The target is a muconolactone Delta-isomerase family protein from Actinomycetes.

Target sequence: MEFLVSISLDLNRVPEGQREALLAAEREAALRLGAEGVIVRMWRVRGEARTVGVWRAESDGDLDAALGRLPLRPWLEVTATALEEHYADPGR

Starting nanobody, numbered sequentially: QVQLVESGGGLVQPGGSLRLSCAASGSVDIILLMGWYRQAPGEQRESVASMSLDGSTKYADSVKGRFTISRDNAKNTVALQMNSLKPEDTAVYYCHAFIEDEIGMREYWGQGTQVTVSS

Predicted structure:
Amino acid sequence: MEFLVSISLDLNRVPEGQREALLAAEREAALRLGAEGVIVRMWRVRGEARTVGVWRAESDGDLDAALGRLPLRPWLEVTATALEEHYADPGR
Amino acid sequence: QVQLVESGGGLVQPGGSLRLSCAASGSVDIILLMGWYRQAPGEQRESVASMSLDGSTKYADSVKGRFTISRDNAKNTVALQMNSLKPEDTAVYYCHAFIEDEIGMREYWGQGTQVTVSS
Repeated sequence: MEFLVSISLDLNRVPEGQREALLAAEREAALRLGAEGVIVRMWRVRGEARTVGVWRAESDGDLDAALGRLPLRPWLEVTATALEEHYADPGR
Repeated sequence: QVQLVESGGGLVQPGGSLRLSCAASGSVDIILLMGWYRQAPGEQRESVASMSLDGSTKYADSVKGRFTISRDNAKNTVALQMNSLKPEDTAVYYCHAFIEDEIGMREYWGQGTQVTVSS
């Protein structure tokens, strides 16, 4: 099951002394989720501190658990939309 | 790579004003956070003001109501309007940014500009 996930971050909300370490850990966690096939695709919205991606999970609950593996999760604003296959999808 | 270049420091009398400016140049993809720190002799470096890409601001308590941060995302610049300056504001002011480039998110610092508030 795939989800369209939008994630935005305001670094001012992140504790000042933790920002560099949390950003590095976030990158490593995102790379691991990508290697596991949980993050399928990801893009930065041009000119914004926001990413949009396709995530794969078995349920809404499994998606929430995967998002919880991101070190910055307490400060992220996340929206997710469950997706279905479309007959006209060129990637099917 | 990326450079942060400050300007606008100087000597001013108590109660006066200064405007600091900082420009980011080089291979800049996106600046998530841009702002100012300061360090007085014998003191630890402290955050003064910062502005996120979406316009969220944060100020040190000691400067609230006197300092105003502004940002021009198209020019990759940040400015600090400093009003009602006090001798306690005397410090080297450093431009600071979190900038994403092709290899990741990195922290950048300017070389600093001196602000001196003295009669």

Every structure and outcome here is computed, and none is measured.

Which is predicted to bind more tightly, the D29E/F98G/E107L mutant or its parent, the starting nanobody? D29 grazes target R44, F98 packs against target L11, R19, E20 and L23, and E107 lies near the like-charged E20.

Result: The parent, by far. The mutant has no reliable pose, plausibly because glycine leaves the target's helical surface uncovered.

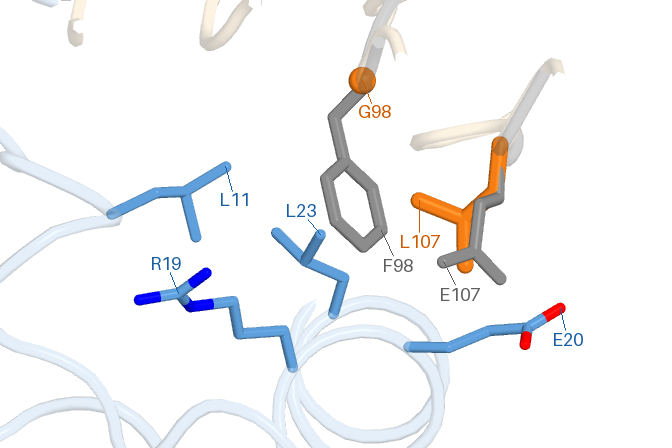
F98G and E107L overlaid on the parent's pose near target L11, R19, E20 and L23, with old side chains gray, new ones orange and target residues blue. Throughout, dashed lines are the polar contacts of just the one model drawn; some don't hold up in repeat predictions, and the text doesn't count them.

Is S52L/L53S/S56D a better predicted binder? In CDR2, S52 brushes target D10 and N12, S56 hydrogen-bonds to them, and L53 rests on target E48 and A49.

Result: No, it is far poorer, with no dependable pose. Aspartate may repel target D10.

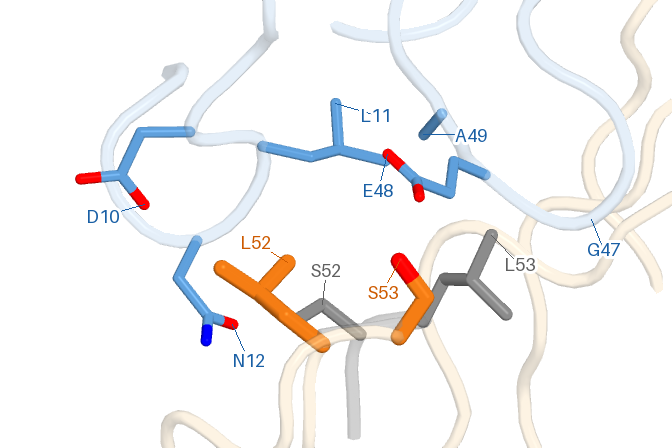
L53S and S52L near target D10, N12, E48 and A49.

Is it true that S52Q/S56V is predicted to bind more poorly? These serines again face target D10 and N12.

Result: Yes. Q52 hydrogen-bonds to target D10 and the L11 backbone, but V56 makes no lasting contact. The new bonds apparently cannot replace those of S56.

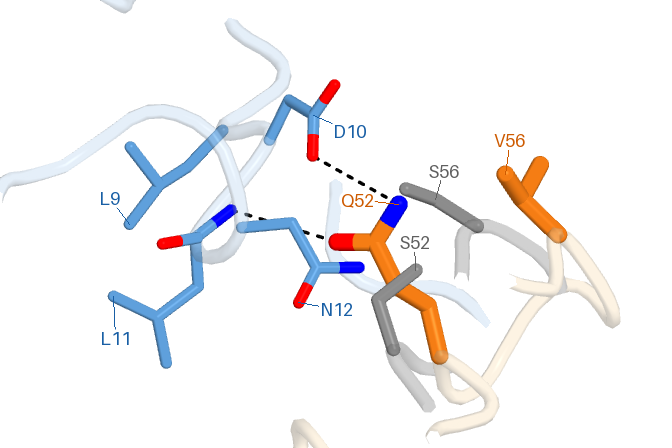
S52Q and S56V near target D10, L11 and N12.

Keep, cut or indifferent for S52Y/I103Q? S52 lightly touches target D10 and N12, and I103 grazes target R27.

Result: Cut; predicted binding worsens. Q103 still only grazes R27. Y52 packs on N12 and hydrogen-bonds to target R19, but binder S50 and S56 lose their hydrogen bonds, suggesting that the ring crowds them.

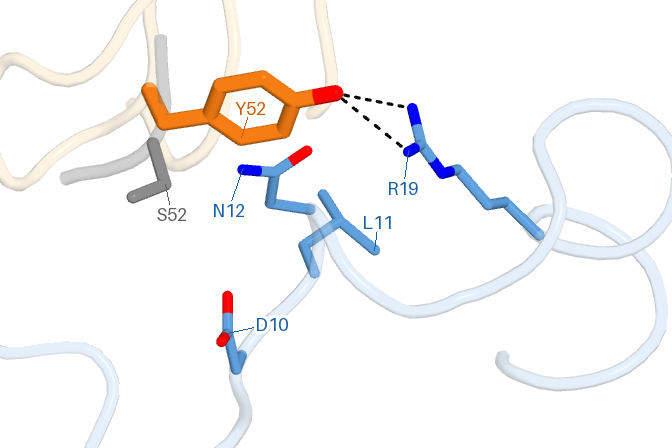
S52Y near target D10, N12 and R19.

Does D29F/L33Y/S56L reduce predicted affinity? D29 skims target R44, L33 packs on target L11, and S56 bonds to target D10 and N12.

Result: Yes, sharply, and no convincing pose emerges. Leucine lacks serine's hydroxyl and tyrosine may crowd L11, though their effects cannot be separated.

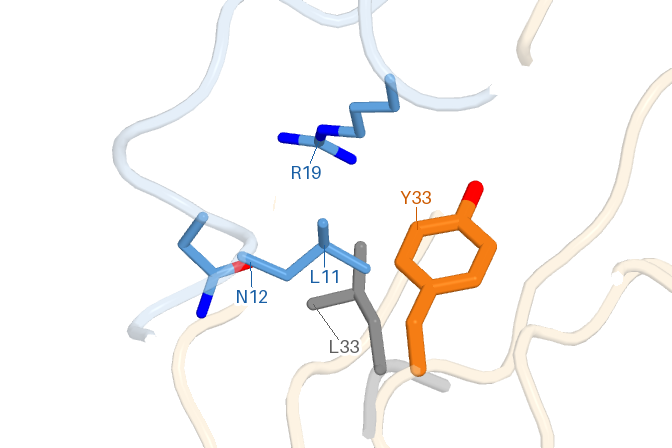
L33Y near target L11, N12 and R19.

Is I30R/F98Y predicted to be affinity-enhancing, reducing or neutral? I30 lies against target R44 and E48, and F98 covers target L11, R19, E20 and L23.

Result: Enhancing, and this becomes the parent. R30 hydrogen-bonds to the E48 backbone and packs on R44 despite their like charges. Y98 retains L11, R19 and L23. The added bond may help, as may a more polar ring among charged neighbours.

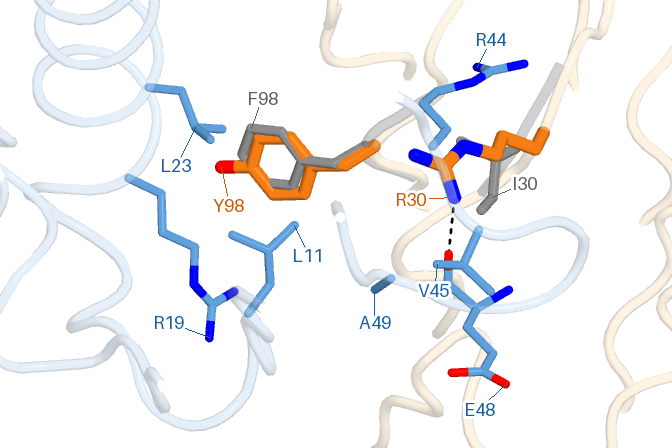
F98Y and I30R near target L11, R19, L23, R44 and E48.

Which does the prediction favor, D29F/L53I/E107L or the new parent? D29 now forms a salt bridge with target R44, L53 packs on target G47 and E48, and E107 sits near target E20.

Result: The parent, by a wide margin. I53 moves to target A49 and L107 packs on E20, but F29 finds no stable partner. Losing the salt bridge with nothing in return may be the cost.

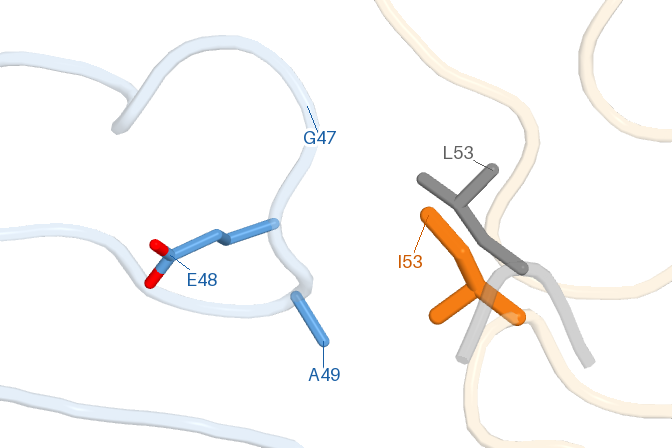
L53I near target G47, E48 and A49.

Should we expect better binding from L53N/S56R/Y98E/I103D? On the target, L53 meets G47 and E48, S56 bonds to D10 and N12, Y98 covers L11, R19 and L23, and I103 brushes R27.

Result: No, far poorer, without a credible pose. Removing the aromatic ring and the serine's hydroxyl together probably undermines the interface.

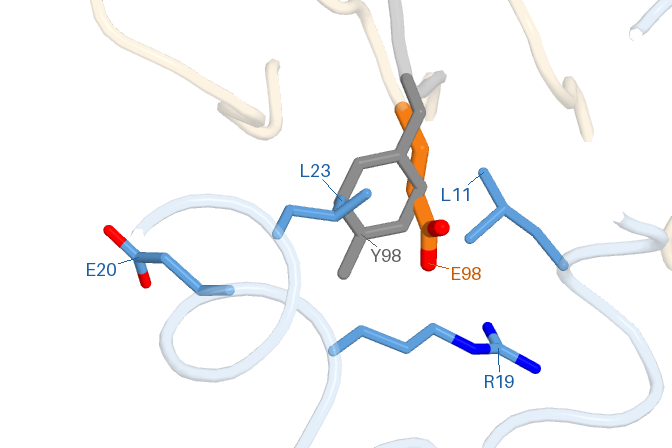
Y98E overlaid on the parent's pose near target L11, R19, E20 and L23.

Is I31P/L32I/Y98F/M105L weaker in the prediction? I31 has no regular partner, L32 grazes target L11 and A49, Y98 covers target L11, R19 and L23, and M105 packs on L23.

Result: Yes, much weaker. The mutated positions keep their contacts, and L105 adds L11. Elsewhere, binder S47 loses its hydrogen bond to target E16, and S56 its backbone bond to target N12. Proline might distort CDR1, but the contacts identify no clear cause.

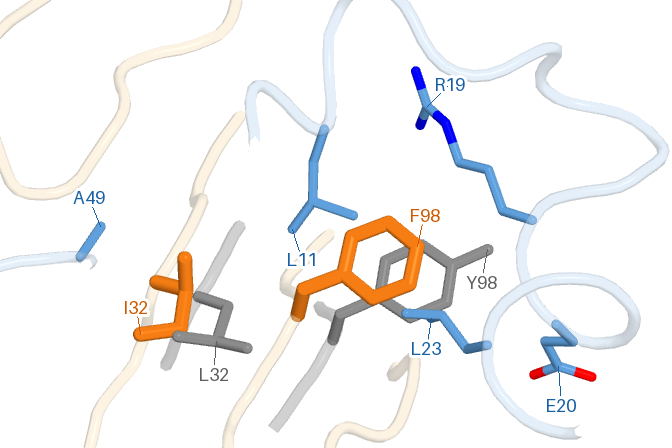
Y98F and L32I near target L11, R19, L23 and A49.

What is the call on D29F/I103D/M105I: keep, cut or indifferent? D29 pairs with target R44, I103 skims target R27, and M105 rests on target L23.

Result: Keep; predicted binding improves, and this is the new parent. F29 now packs on R44, D103 makes a backbone hydrogen bond with R27, and I105 holds L23. Aromatic rings suit arginine's flat, charged end, but D29F also appears in earlier losing mutants, so its value likely depends on context.

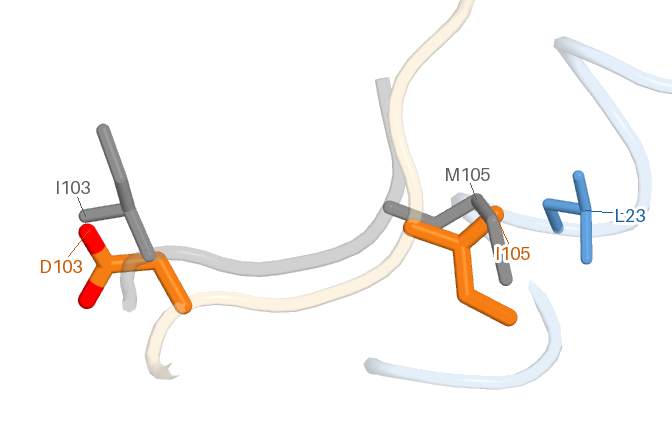
M105I and I103D, with target L23.

Does F29H/L32Q lower predicted affinity? F29 lies against target R44, and L32 against target L11 and A49.

Result: Yes, greatly. H29 still packs on R44 and adds a hydrogen bond, while Q32 only brushes L11. A polar amide probably suits this hydrophobic patch poorly.

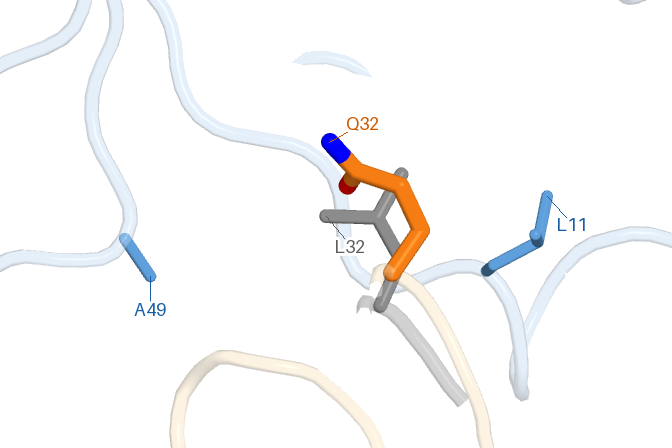
L32Q near target L11 and A49.

How should we class the predicted effect of V28I/R30V/L53I/E107L? V28 has no lasting contact. R30 packs on target R44 and bonds to the backbone of target E48 and R50. L53 meets target E48 and A49, and E107 lies near target E20.

Result: Affinity-enhancing, so all these mutations pass to the next parent. I28 stays free, V30 grazes R44 and E48, I53 packs on target G47 and A49, and L107 packs on E20. Relieving charge repulsion at binder positions 30 and 107 may help. Yet L53I and E107L also belong to an earlier losing mutant, so neither guarantees a gain.

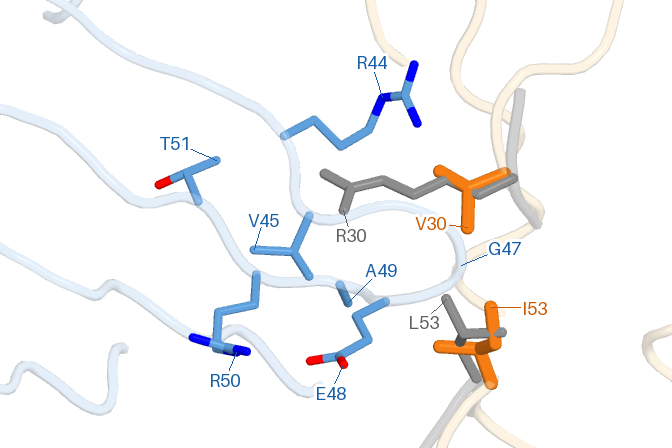
R30V and L53I near target R44, G47, E48, A49 and R50.

Which has the tighter modelled binding, Y98W/D101N or the parent? Y98 covers target L11, R19 and L23, while D101 has no steady partner.

Result: The parent, by far. N101 stays free and W98 adds target E20, but binder L107 loses E20 and D103 loses its bond to target R27. The larger ring may displace its CDR3 neighbours.

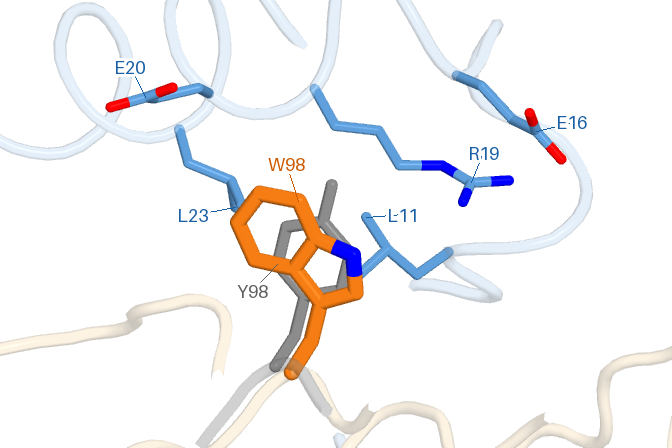
Y98W near target L11, R19, E20 and L23.

Is F29S/M51I/S56R/T57S a better predicted binder? F29 packs on target R44, M51 and T57 brush target N12, and S56 bonds to target D10 and N12.

Result: No, it is poorer. I51 and S57 still brush N12, and S29 barely reaches R44. R56 forms a salt bridge with D10 but keeps only the backbone bond to N12. The charge pair apparently cannot offset the lost ring and hydroxyl.

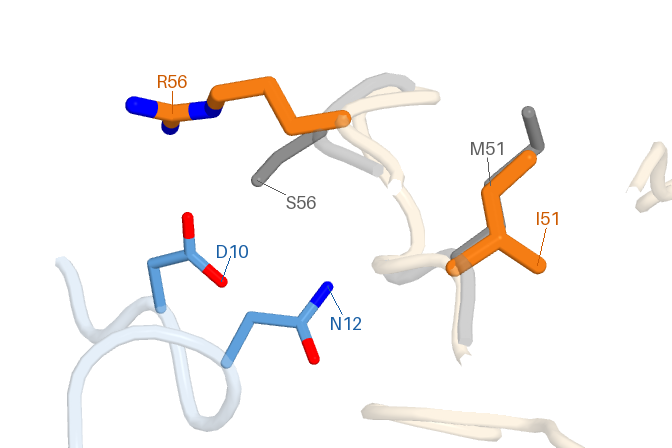
S56R and M51I near target D10 and N12.

Would you expect F29M/L32F/S50T to bind more poorly? F29 rests on target R44, L32 on target L11 and A49, and S50 hydrogen-bonds to target N12.

Result: Yes, predicted binding falls. T50 preserves the bond, but M29 makes no stable contact and F32 trades L11 for R44. Leucine's shape may fit L11 better.

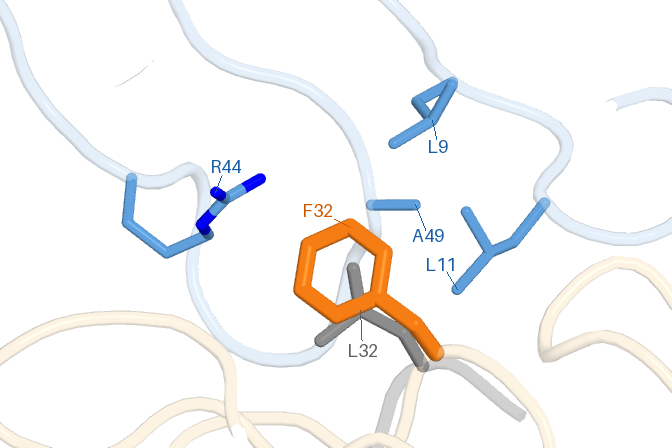
L32F near target L11, R44 and A49.

Do we keep S52N/S56Y, cut it, or stay indifferent? S52 grazes target D10 and N12, and S56 hydrogen-bonds to them.

Result: Cut; predicted binding worsens greatly. N52 bonds to D10, while Y56 retains only the backbone bond to N12. Tyrosine's hydroxyl probably sits too far out to replace serine's.

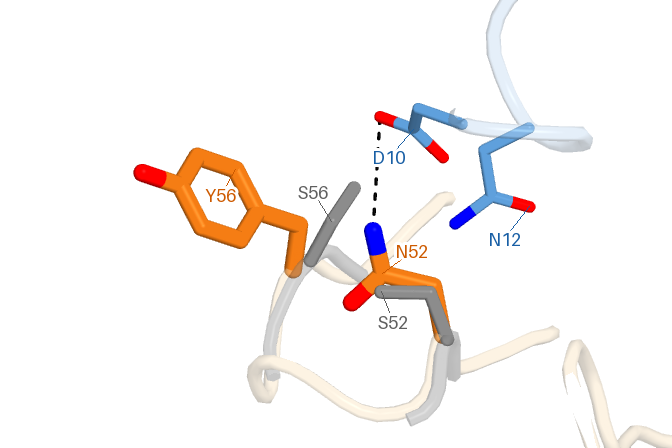
S56Y and S52N near target D10 and N12.

Does S50Y/Y98E reduce computed affinity? S50 bonds to target N12, and Y98 covers target L11, R19 and L23.

Result: Yes, steeply, and the pose shifts. Y50 merely packs on N12, E98 keeps only L11, and binder L32 and L33 come away from L11. Added bulk at one site and lost bulk at the other may unseat the nanobody.

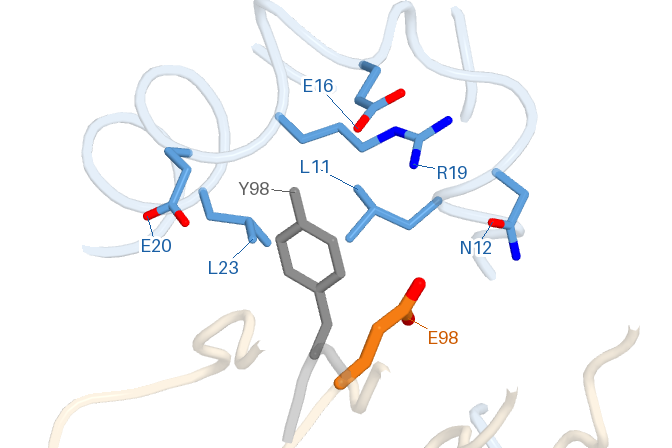
Y98E near target L11, R19, E20 and L23.

Is V30K/Y98D predicted to be enhancing, reducing or neutral? V30 skims target R44 and E48, and Y98 covers target L11, R19 and L23.

Result: Strongly reducing. K30 bonds to the backbone of target V45 and E48. D98 keeps L11 and forms a salt bridge with R19, but loses L23. Charge pairing seems a poor substitute for aromatic packing here.

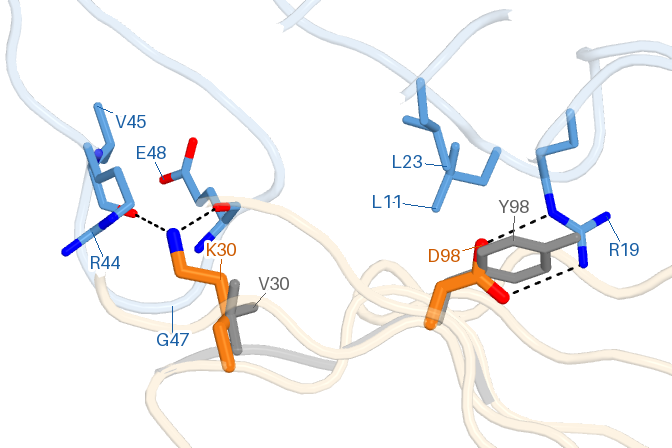
Y98D and V30K near target L11, R19, V45 and E48.

The best design therefore carries V28I, D29F, I30V, L53I, F98Y, I103D, M105I and E107L. It has a confident modelled interface and is predicted to bind far better than the start.

Final sequence: QVQLVESGGGLVQPGGSLRLSCAASGSIFVILLMGWYRQAPGEQRESVASMSIDGSTKYADSVKGRFTISRDNAKNTVALQMNSLKPEDTAVYYCHAYIEDEDGIRLYWGQGTQVTVSS

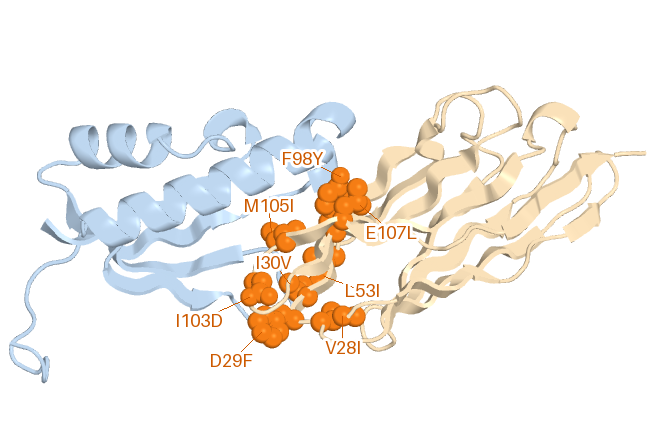
The final complex, with the target pale blue, the binder pale orange and side chains that differ from the start as orange spheres.

What does this target want from a binder? The predictions favor hydrophobic cover for target L11 and L23, supplied by binder Y98, L32, L33 and I105. Around target D10 and N12 they favor small side chains, with S50 and S56 making hydrogen bonds and S52 leaving room. Target R44 takes packing from binder F29 and a salt bridge from E100. At the edges, binder I53 meets target G47 and A49, L107 meets E20, and D103 meets R27, while Y37, S47 and K58 give target E16 polar partners.

Because the mutations come in groups, individual credit remains uncertain. Still, the predictions argue against glycine, acids or tryptophan at binder position 98, against enlarging the serines at 50, 52 and 56, and against replacing L32. They also warn against giving up established packing or hydrogen bonds for a new salt bridge.